# Swapping side chains on a nanobody against a phage minor head protein

A tyrosine on one helix of this target, a minor head protein from a Burkholderia phage, offered a binder both a ring to lean on and a hydroxyl to bond with. Beyond it, the site ran across several arginines to a tryptophan and an acidic helix.

The target, possibly one domain of the protein: MKKPTQRQLDSQMRAYMKHRFEAYMEGVERWPYWQWICIDDGRSCELCRKRSGKVFHYSDSIWQRLPPIHSGCRCRFRQRREKDLVELGLTVSSGADFMNEDGAPR

The starting nanobody: QVQLQESGGGSVQAGGSLTLSCAASGYTFSLYVMGWFRQAPGKENEGVAAIQPGDGSTTYADSVKGRFTISRDNAKDTVYLRMNSLKPEDTAIYYCASRFPDTPPELGYEYWGQGTQVTVSS

Folding the sequences together gives this model.
């Protein structure tokens, strides 16, 4: 089997994240918080690292631009609920701290 | 917190049967592909069986086809592996794992259990 190109991998990642977004949207009553998770393998850019571990409400504008936010990005997001935030000592962040006024990642 | 907890492992004579269970919590189990993996001493981790969300379609490693059956119960957030006609070469630590559908193969499974030992004596 031939190895996929980086462009093909990025396209697979975009489709996979879109499917996850759509599925998670159906469960937001129970799981209203989503946590940004990046794989720390030395290839993550600073934009991804700043977001890794951060929790955002599902309605936050940060989700208008899903992972991957650049070529080679291997970030994803996972469901959280208020109980999880309490147990893990996590706080909800604002996507505005991670985006320019025009919505571009910062 | 996401947790996958295997149970049902143990020792059995060749030709015997065991059923493994894996209880999931901390996420929406019904959205995920569930899989069983095993690792024998000195060997690499090997996929054994997987079951899709939705239609419940299954896949198996050739070495276990006809002997092992994977099933899931979304109401209990639990996946099972019924193992029949066990052979000494089935001896391994068995792991439950979970991945979202359409996960690129290079990324593998997202959540893993701690494993349960299965030992098959001849």
């Amino acid at each position: 089997m031939k190895k996929p190109t980086q462009r093909q991998l990025d396209s697979q990642m975009r489709a996979y994240m879109k499917h996850r977004f759509e599925a998670y949207m159906e469960g937001v009553e129970r799981w209203p918080y989503w946590q940004w998770i990046c794989i720390d393998d030395g290839r993550s850019c600073e934009l991804c690292r700043k977001r890794s571990g951060k929790v955002f409400h599902y309605s936050d504008s940060i989700w208008q631009r899903l992972p991957p936010i650049h070529s080679g990005c291997r970030c994803r997001f996972r469901q959280r609920r208020e109980k999880d935030l309490v147990e893990l000592g996590l706080t909800v962040s604002s996507g505005a701290d991670f985006m320019n006024e025009d919505g571009a990642p910062r | 917190q996401v947790q996958l907890q295997e149970s049902g492992g143990g020792s059995v004579q060749a030709g015997g049967s065991l059923t493994l269970s894996c209880a999931a919590s901390g996420y929406t189990f019904s959205l995920y592909v569930m899989g069983w993996f095993r690792q024998a001493p000195g060997k690499e981790n090997e996929g054994v069986a997987a079951i899709q969300p939705g239609d419940g379609s299954t896949t198996y490693a050739d070495s276990v086809k006809g002997r092992f059956t994977i099933s899931r119960d979304n109401a209990k957030d639990t996946v099972y592996l019924r193992m029949n006609s066990l052979k000494p070469e089935d001896t391994a630590i068995y792991y439950c794992a979970s991945r979202f559908p359409d996960t690129p193969p290079e990324l593998g499974y997202e959540y893993w259990g701690q494993g349960t030992q299965v030992t098959v004596s001849s």

Every structure here, like every gain or loss in binding, was computed rather than measured. Numbering runs sequentially along each chain, not by an antibody scheme.

Initially, the nanobody's CDR3 loop covered that tyrosine, the target's Tyr16, while CDR1 reached the target's Tyr24, Trp31 and Gln79. A script made swaps in the nanobody, always building on the best design so far, called the reference.

## Design 1: Phe100 to Pro, Leu107 to Val

Relative to the starting reference, these CDR3 swaps made the predicted interaction much weaker. No reliable pose emerged. Phe100 had nestled among the target's Tyr16, His19, Arg20 and Ala23, and Leu107 against its Met13 and Arg74. Proline probably could not cover the ring's footprint, though both swaps removed bulk.

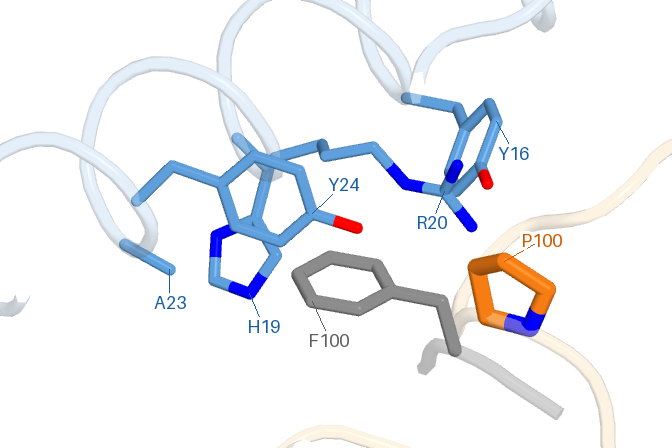
Phe100 to Pro near the target's Tyr16, His19 and Arg20, with the old side chain gray, the new orange and target residues blue. Dashes in these pictures mark polar contacts in a single prediction; only those that persist from model to model count as bonds in the text.

## Design 2: Thr103 to Ser, Leu107 to Ile

With these CDR3 swaps, predicted binding improved. Ser103 still rested on the target's Tyr16 but lacked threonine's hydrogen bond to it. Ile107 kept the target's Met13 and traded Arg74 for Tyr16 and Arg76. Hydrogen bonds from the binder's Tyr32 to Arg20 and Asp102 to His19 also vanished, so better packing may have outweighed polar losses. This became the reference.

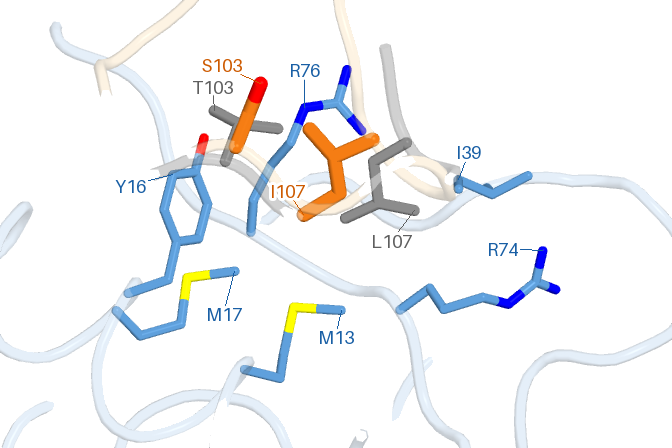
Leu107 to Ile and Thr103 to Ser, with the target's Met13, Tyr16 and Arg76.

## Design 3: Gly26 to Tyr, Ile107 to Val

Here the swaps sharply lowered predicted binding, leaving no trustworthy pose. Gly26, in CDR1, had only grazed the target's Trp31, Gln79, Arg81 and Asp84. A tyrosine might have crowded that corner, while valine trimmed the side chain lying on the target's Met13. The reference stood.

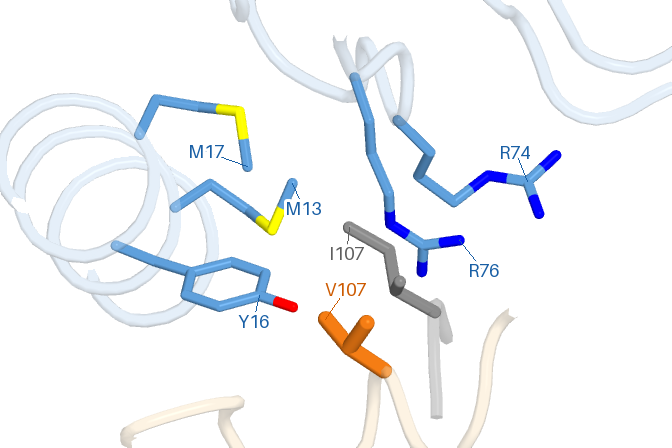
Ile107 to Val beside the target's Met13, Tyr16 and Arg76.

## Design 4: Gly26 to Asp, Asp102 to Glu, Ile107 to Val

In the model, this trio appeared to boost binding. Asp26 formed a salt bridge with the target's Arg81 and a backbone hydrogen bond to Arg78, despite the like charge of Asp84 nearby. The binder's Gln1 exchanged its backbone bond to Asp84 for side-chain hydrogen bonds to the target's Arg80, Asp84 and Glu87.

In CDR3, Glu102 only brushed the target's Tyr16 and His19, and Val107 kept Met13 and Tyr16 but let go of Arg76. The new polar network seemed the likeliest source of the gain, and valine's presence here cast suspicion on Tyr26 in design 3. All three swaps carried into the new reference.

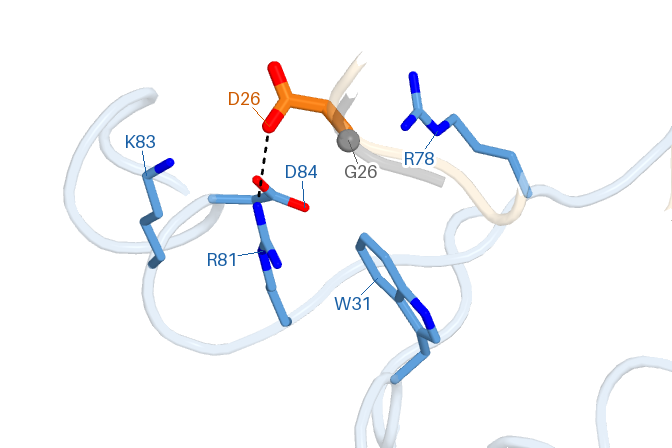
Gly26 to Asp among the target's Arg78, Arg81 and Asp84.

## Design 5: Asp26 to Asn, Ser103 to Ala, Val107 to Ile

Against the new reference, these swaps made the modelled interaction far weaker. Neutral Asn26 kept the backbone bond but reduced the salt bridge with the target's Arg81 to a hydrogen bond, and the binder's Gln1 lost its hydrogen bonds. Ala103 and Ile107 retained their predecessors' partners, pointing toward the lost polar contacts. The reference stayed.

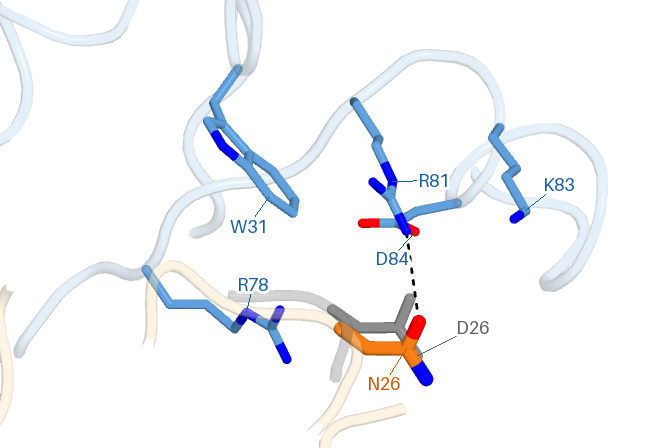
Asp26 to Asn near the target's Arg78 and Arg81.

## Design 6: Asp26 to Glu, Ser103 to Leu, Glu106 to Asp

If these swaps were made, binding would probably be badly compromised. Glu26 kept the bridge to the target's Arg81, but the longer acid sat near its Glu87 as well as Asp84. Leu103 hardly met the target's Tyr16, and neither acid at 106 made lasting contact. Repulsion or poorer packing could explain the drop, and nothing was kept.

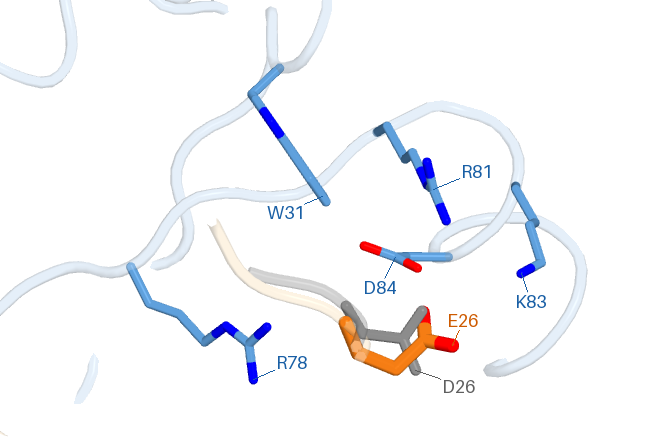
Asp26 to Glu near the target's Arg81 and Asp84.

## Design 7: Tyr32 to Phe, Tyr111 to Gly

Here the pair lowered predicted binding steeply, with no dependable pose. Phenylalanine lacked the hydroxyl that Tyr32, in CDR1, had offered the target's Tyr24. Glycine removed the CDR3 ring lying against the target's Arg78. Either loss might have mattered, and both tyrosines stayed.

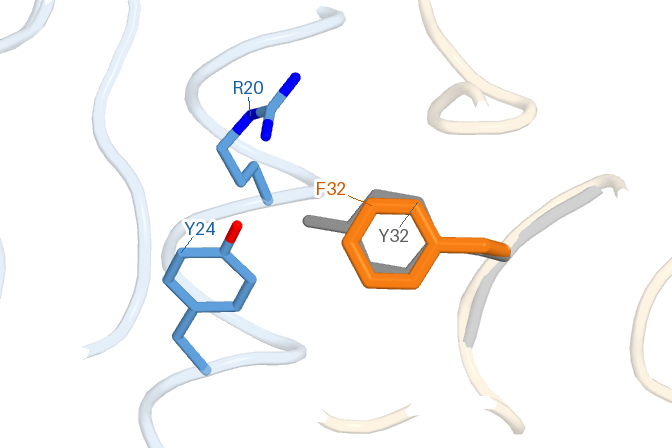
Tyr32 to Phe, overlaid on the reference pose, with the target's Arg20 and Tyr24.

## Design 8: Glu102 to Asp, Val107 to Leu, Glu110 to Gln

Computationally, these CDR3 swaps appeared to compromise binding severely. The nanobody adopted another pose. Glu110 had formed salt bridges with the target's Arg20 and Arg76, but Gln110 merely skimmed Ala23. Asp102 took over those arginines, and Leu107 moved to the target's Trp31. Since Asp102 and Leu107 had suited the starting pose, neutralizing Glu110 was the chief suspect. The reference held.

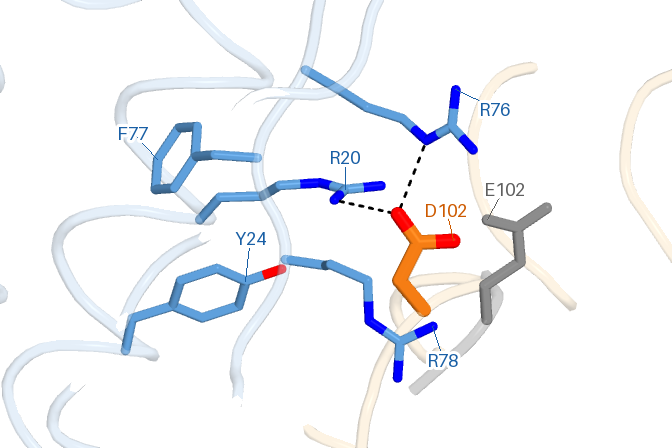
Glu102 to Asp, old binder overlaid on the new pose, with the target's Arg20 and Arg76.

## Design 9: Tyr27 to Pro, Phe100 to Ala

Compared with the reference, the pair made the predicted interaction much weaker. No pose was convincing. Tyr27 had little target contact, though proline could have distorted CDR1. Alanine stripped away the ring lying along the target's helix from Tyr16 to Ala23, plausibly the greater loss. Both were dropped.

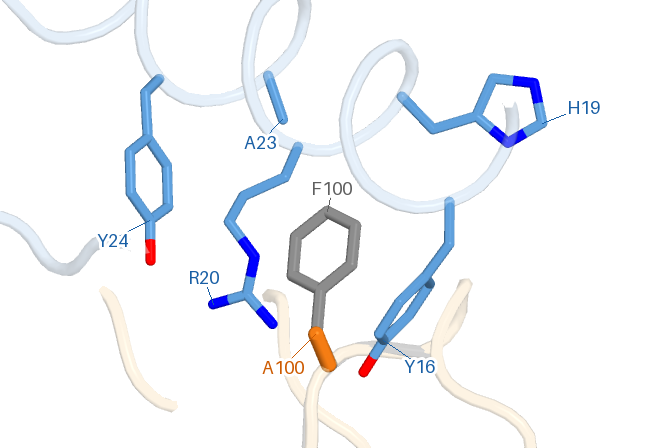
Phe100 to Ala, overlaid on the reference pose, with the target's Tyr16, His19 and Arg20.

## Design 10: Ser103 to Leu, Val107 to Leu, Glu110 to Trp

With these swaps, binding would probably suffer greatly. The model found no credible pose. Tryptophan put an uncharged bulk where Glu110 had paired with the target's Arg20 and Arg76, and both leucines enlarged side chains beside its Tyr16. Extra hydrophobic surface seemed a poor exchange for charge, and the reference remained.

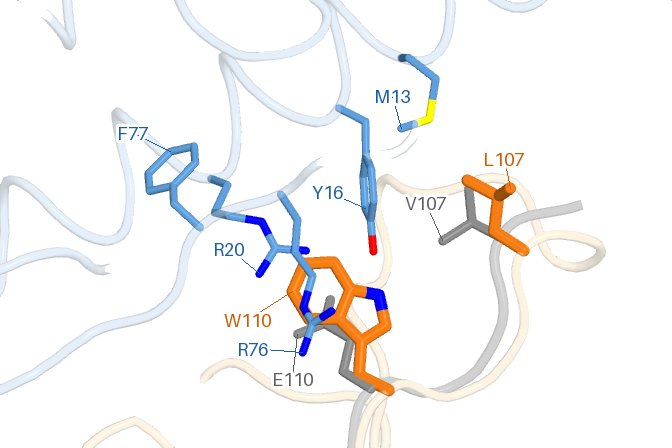
Glu110 to Trp and Val107 to Leu, overlaid on the reference pose, with the target's Met13, Arg20 and Arg76.

## Design 11: Asp26 to Thr, Tyr111 to Ile

Here the swaps cut predicted binding heavily, and placement became uncertain. Threonine could not supply a salt bridge to the target's Arg81, and isoleucine had no flat face for its Arg78. Both arginine contacts may have suffered, and neither swap was kept.

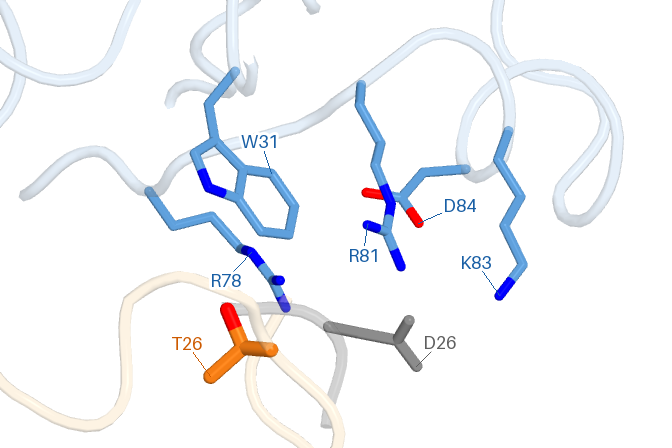
Asp26 to Thr, overlaid on the reference pose, near the target's Arg78 and Arg81.

## Design 12: Leu31 to Gln, Ser103 to Tyr

In the model, this pair appeared to damage binding badly, with no settled pose. Leu31, in CDR1, had pressed against the target's Ala23 and Tyr24, a nonpolar patch less suited to glutamine's amide. Tyr103 may also have been too large beside the target's Tyr16. The reference was unchanged.

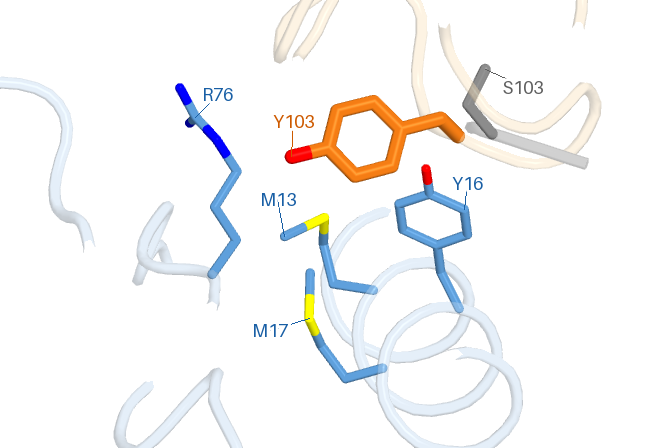
Ser103 to Tyr beside the target's Met13 and Tyr16.

## Design 13: Asp26 to Pro, Tyr32 to Trp

Relative to the reference, these CDR1 swaps made the computed interaction far weaker. The pose was unresolved. Proline removed the charge facing the target's Arg81 and restricted the backbone, while tryptophan replaced the hydroxyl bonded to its Tyr24 with a wider ring. Either could have unseated the loop, and both were discarded.

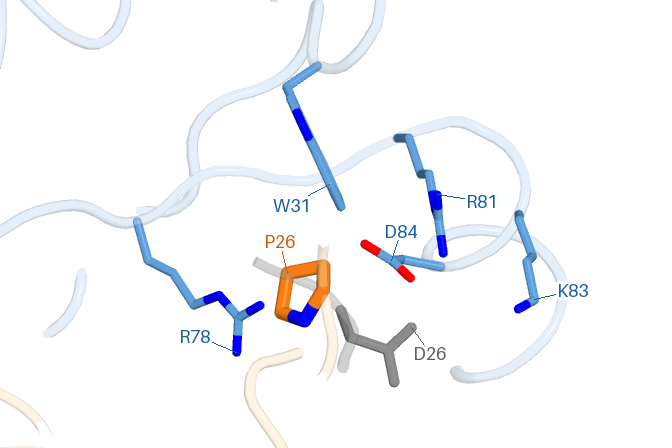
Asp26 to Pro, overlaid on the reference pose, near the target's Arg78 and Arg81.

## Design 14: Asp26 to Asn, Tyr27 to Ser

If both swaps were made, binding would probably fall steeply. Asn26 again gave up the charge facing the target's Arg81, this time without a reliable pose. Tyr27 had only skirted the target's Trp31, Arg78 and Gln79, so its contacts explained little, though its ring may have braced CDR1. The reference stood.

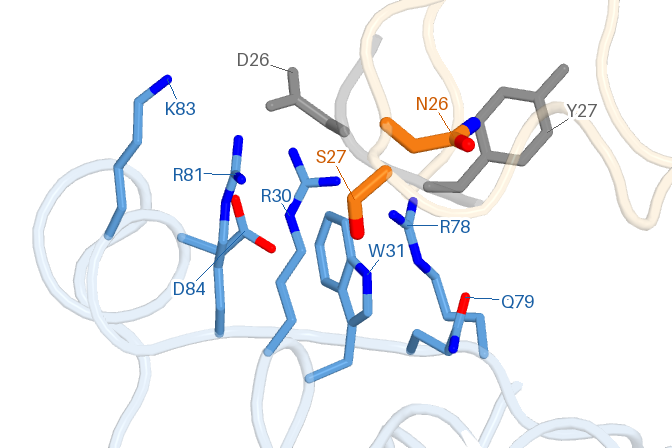
Asp26 to Asn and Tyr27 to Ser, overlaid on the reference pose, with the target's Trp31 and Arg81.

## Design 15: Phe100 to Tyr, Pro104 to Trp, Glu110 to Ser

Here the trio greatly lowered predicted binding, leaving no clear pose. Tyr100 added only a hydroxyl, but tryptophan replaced a compact proline set against the target's Gln12, Met13 and Tyr16, and serine surrendered Glu110's salt bridges. The blame could not be divided, and none carried forward.

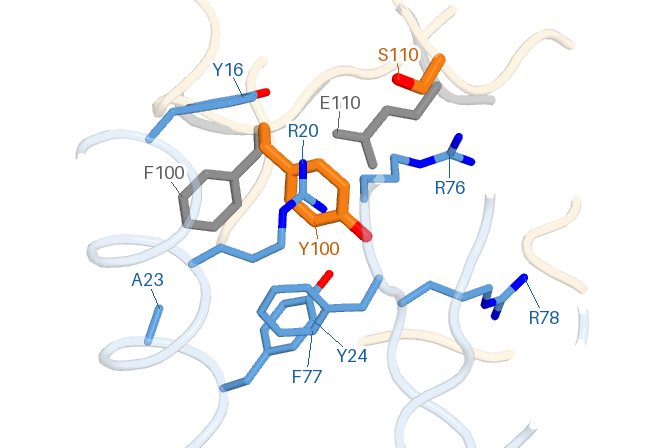
Phe100 to Tyr and Glu110 to Ser, overlaid on the reference pose, with the target's Tyr16, Arg20 and Arg76.

## Design 16: Thr28 to Glu, Phe100 to Val, Glu110 to Asn

By the prediction, these swaps appeared to compromise binding severely. No firm pose resulted. Thr28, in CDR1, had hydrogen-bonded to the target's Trp31 and Gln79, a spacing the longer glutamate probably missed. Val100 lost the ring and Asn110 the charge, so the set disturbed both loops and was dropped.

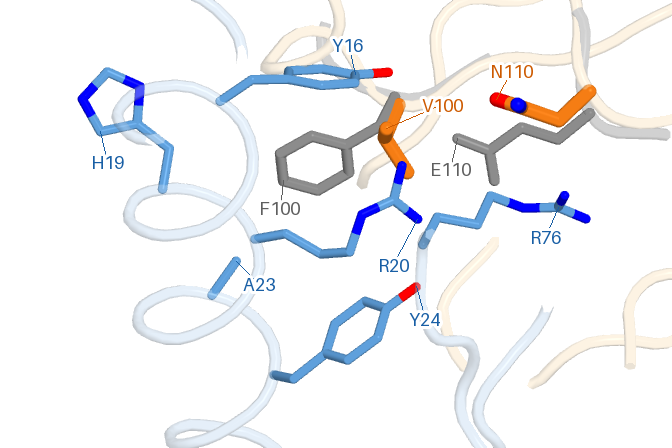
Phe100 to Val and Glu110 to Asn, overlaid on the reference pose, with the target's Tyr16, Arg20 and Arg76.

## Design 17: Tyr32 to Val, Pro101 to Leu

Against the reference, the pair made the predicted interaction much weaker, without a trustworthy pose. Valine could not reproduce Tyr32's hydrogen bond to the target's Tyr24. Pro101 had scarcely met the target's Tyr16, but its rigidity may have shaped CDR3. Both original residues stayed.

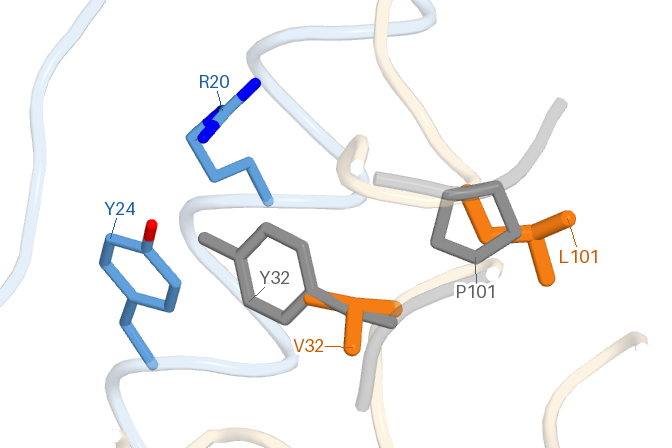
Tyr32 to Val and Pro101 to Leu, overlaid on the reference pose, with the target's Arg20 and Tyr24.

## Design 18: Leu31 to Ile, Phe100 to Trp, Tyr111 to Leu

With these swaps, binding would probably be greatly impaired. The model gave no dependable pose. All three stayed hydrophobic but changed shape: Ile31 branched earlier beside the target's Ala23, Trp100 was broader against the same helix, and Leu111 offered the target's Arg78 no ring. Hydrophobicity alone seemed insufficient, and the reference held.

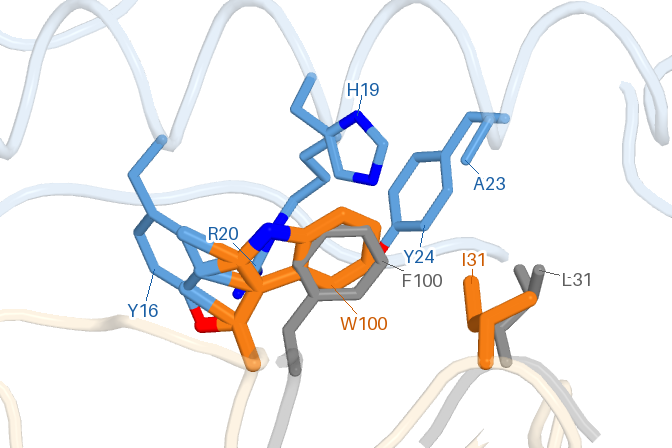
Phe100 to Trp and Leu31 to Ile, with the target's Tyr16, Ala23 and Tyr24.

## Design 19: Asp26 to Gly, Val107 to Thr, Glu110 to Val

Here the swaps lowered predicted binding sharply. The nanobody shifted, with Gly26 grazing the target's His19, Thr107 on its Trp31 and Val110 on its Ala23. Both acids' salt bridges were gone. Since Gly26 had been compatible with the original pose, the shift more likely came from CDR3. The reference stayed.

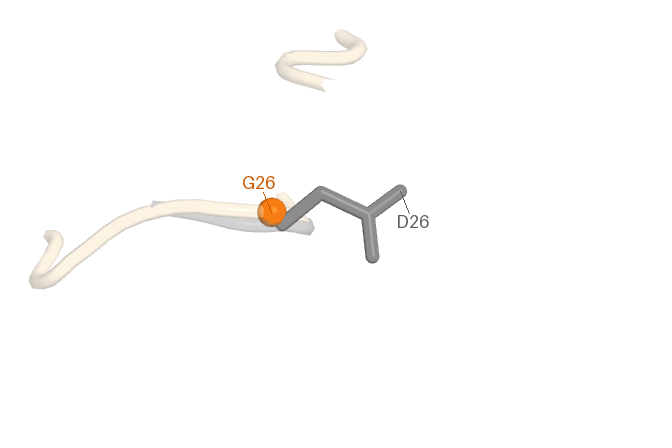
Asp26 to Gly, old binder overlaid on the new pose, with no target residue close enough to draw.

## What this target wants from a binder

Design 4 was the best overall, with a confidently modelled interface and far stronger predicted binding than the start. It carried Gly26 to Asp, Asp102 to Glu, Thr103 to Ser and Leu107 to Val.

Its sequence: QVQLQESGGGSVQAGGSLTLSCAASDYTFSLYVMGWFRQAPGKENEGVAAIQPGDGSTTYADSVKGRFTISRDNAKDTVYLRMNSLKPEDTAIYYCASRFPESPPEVGYEYWGQGTQVTVSS

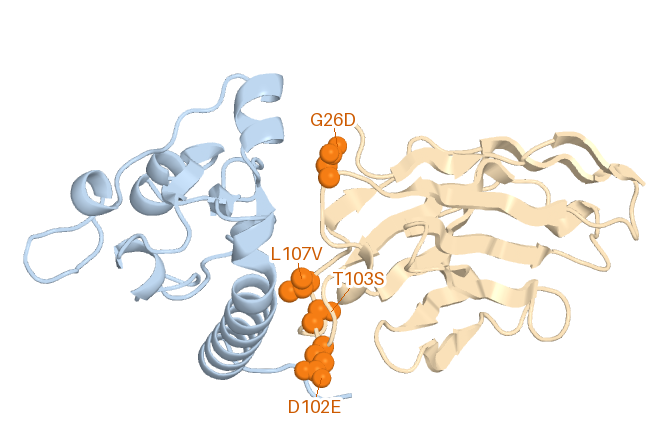
The final complex, target pale blue and binder pale orange, with side chains changed from the start as orange spheres.

No swap was tested alone, so these lessons are inferences. Along the target's Tyr16 helix, the predictions favored close packing: the binder's Phe100 at the center, Leu31 beside it, a small residue at 103, Pro104, and a branched nonpolar side chain at 107.

They also favored well-placed acids, with the binder's Glu110 meeting the target's Arg20 and Arg76, and the short Asp26 reaching Arg81. Hydrogen bonds from the binder's Gln1, Thr28 and Tyr32, plus Tyr111's ring against the target's Arg78, completed the interface.

The predictions argued against neutralizing either acid, lengthening Asp26 toward the target's acidic helix, adding bulk at binder position 103, or replacing Phe100, Tyr32 or Tyr111, even with something similar.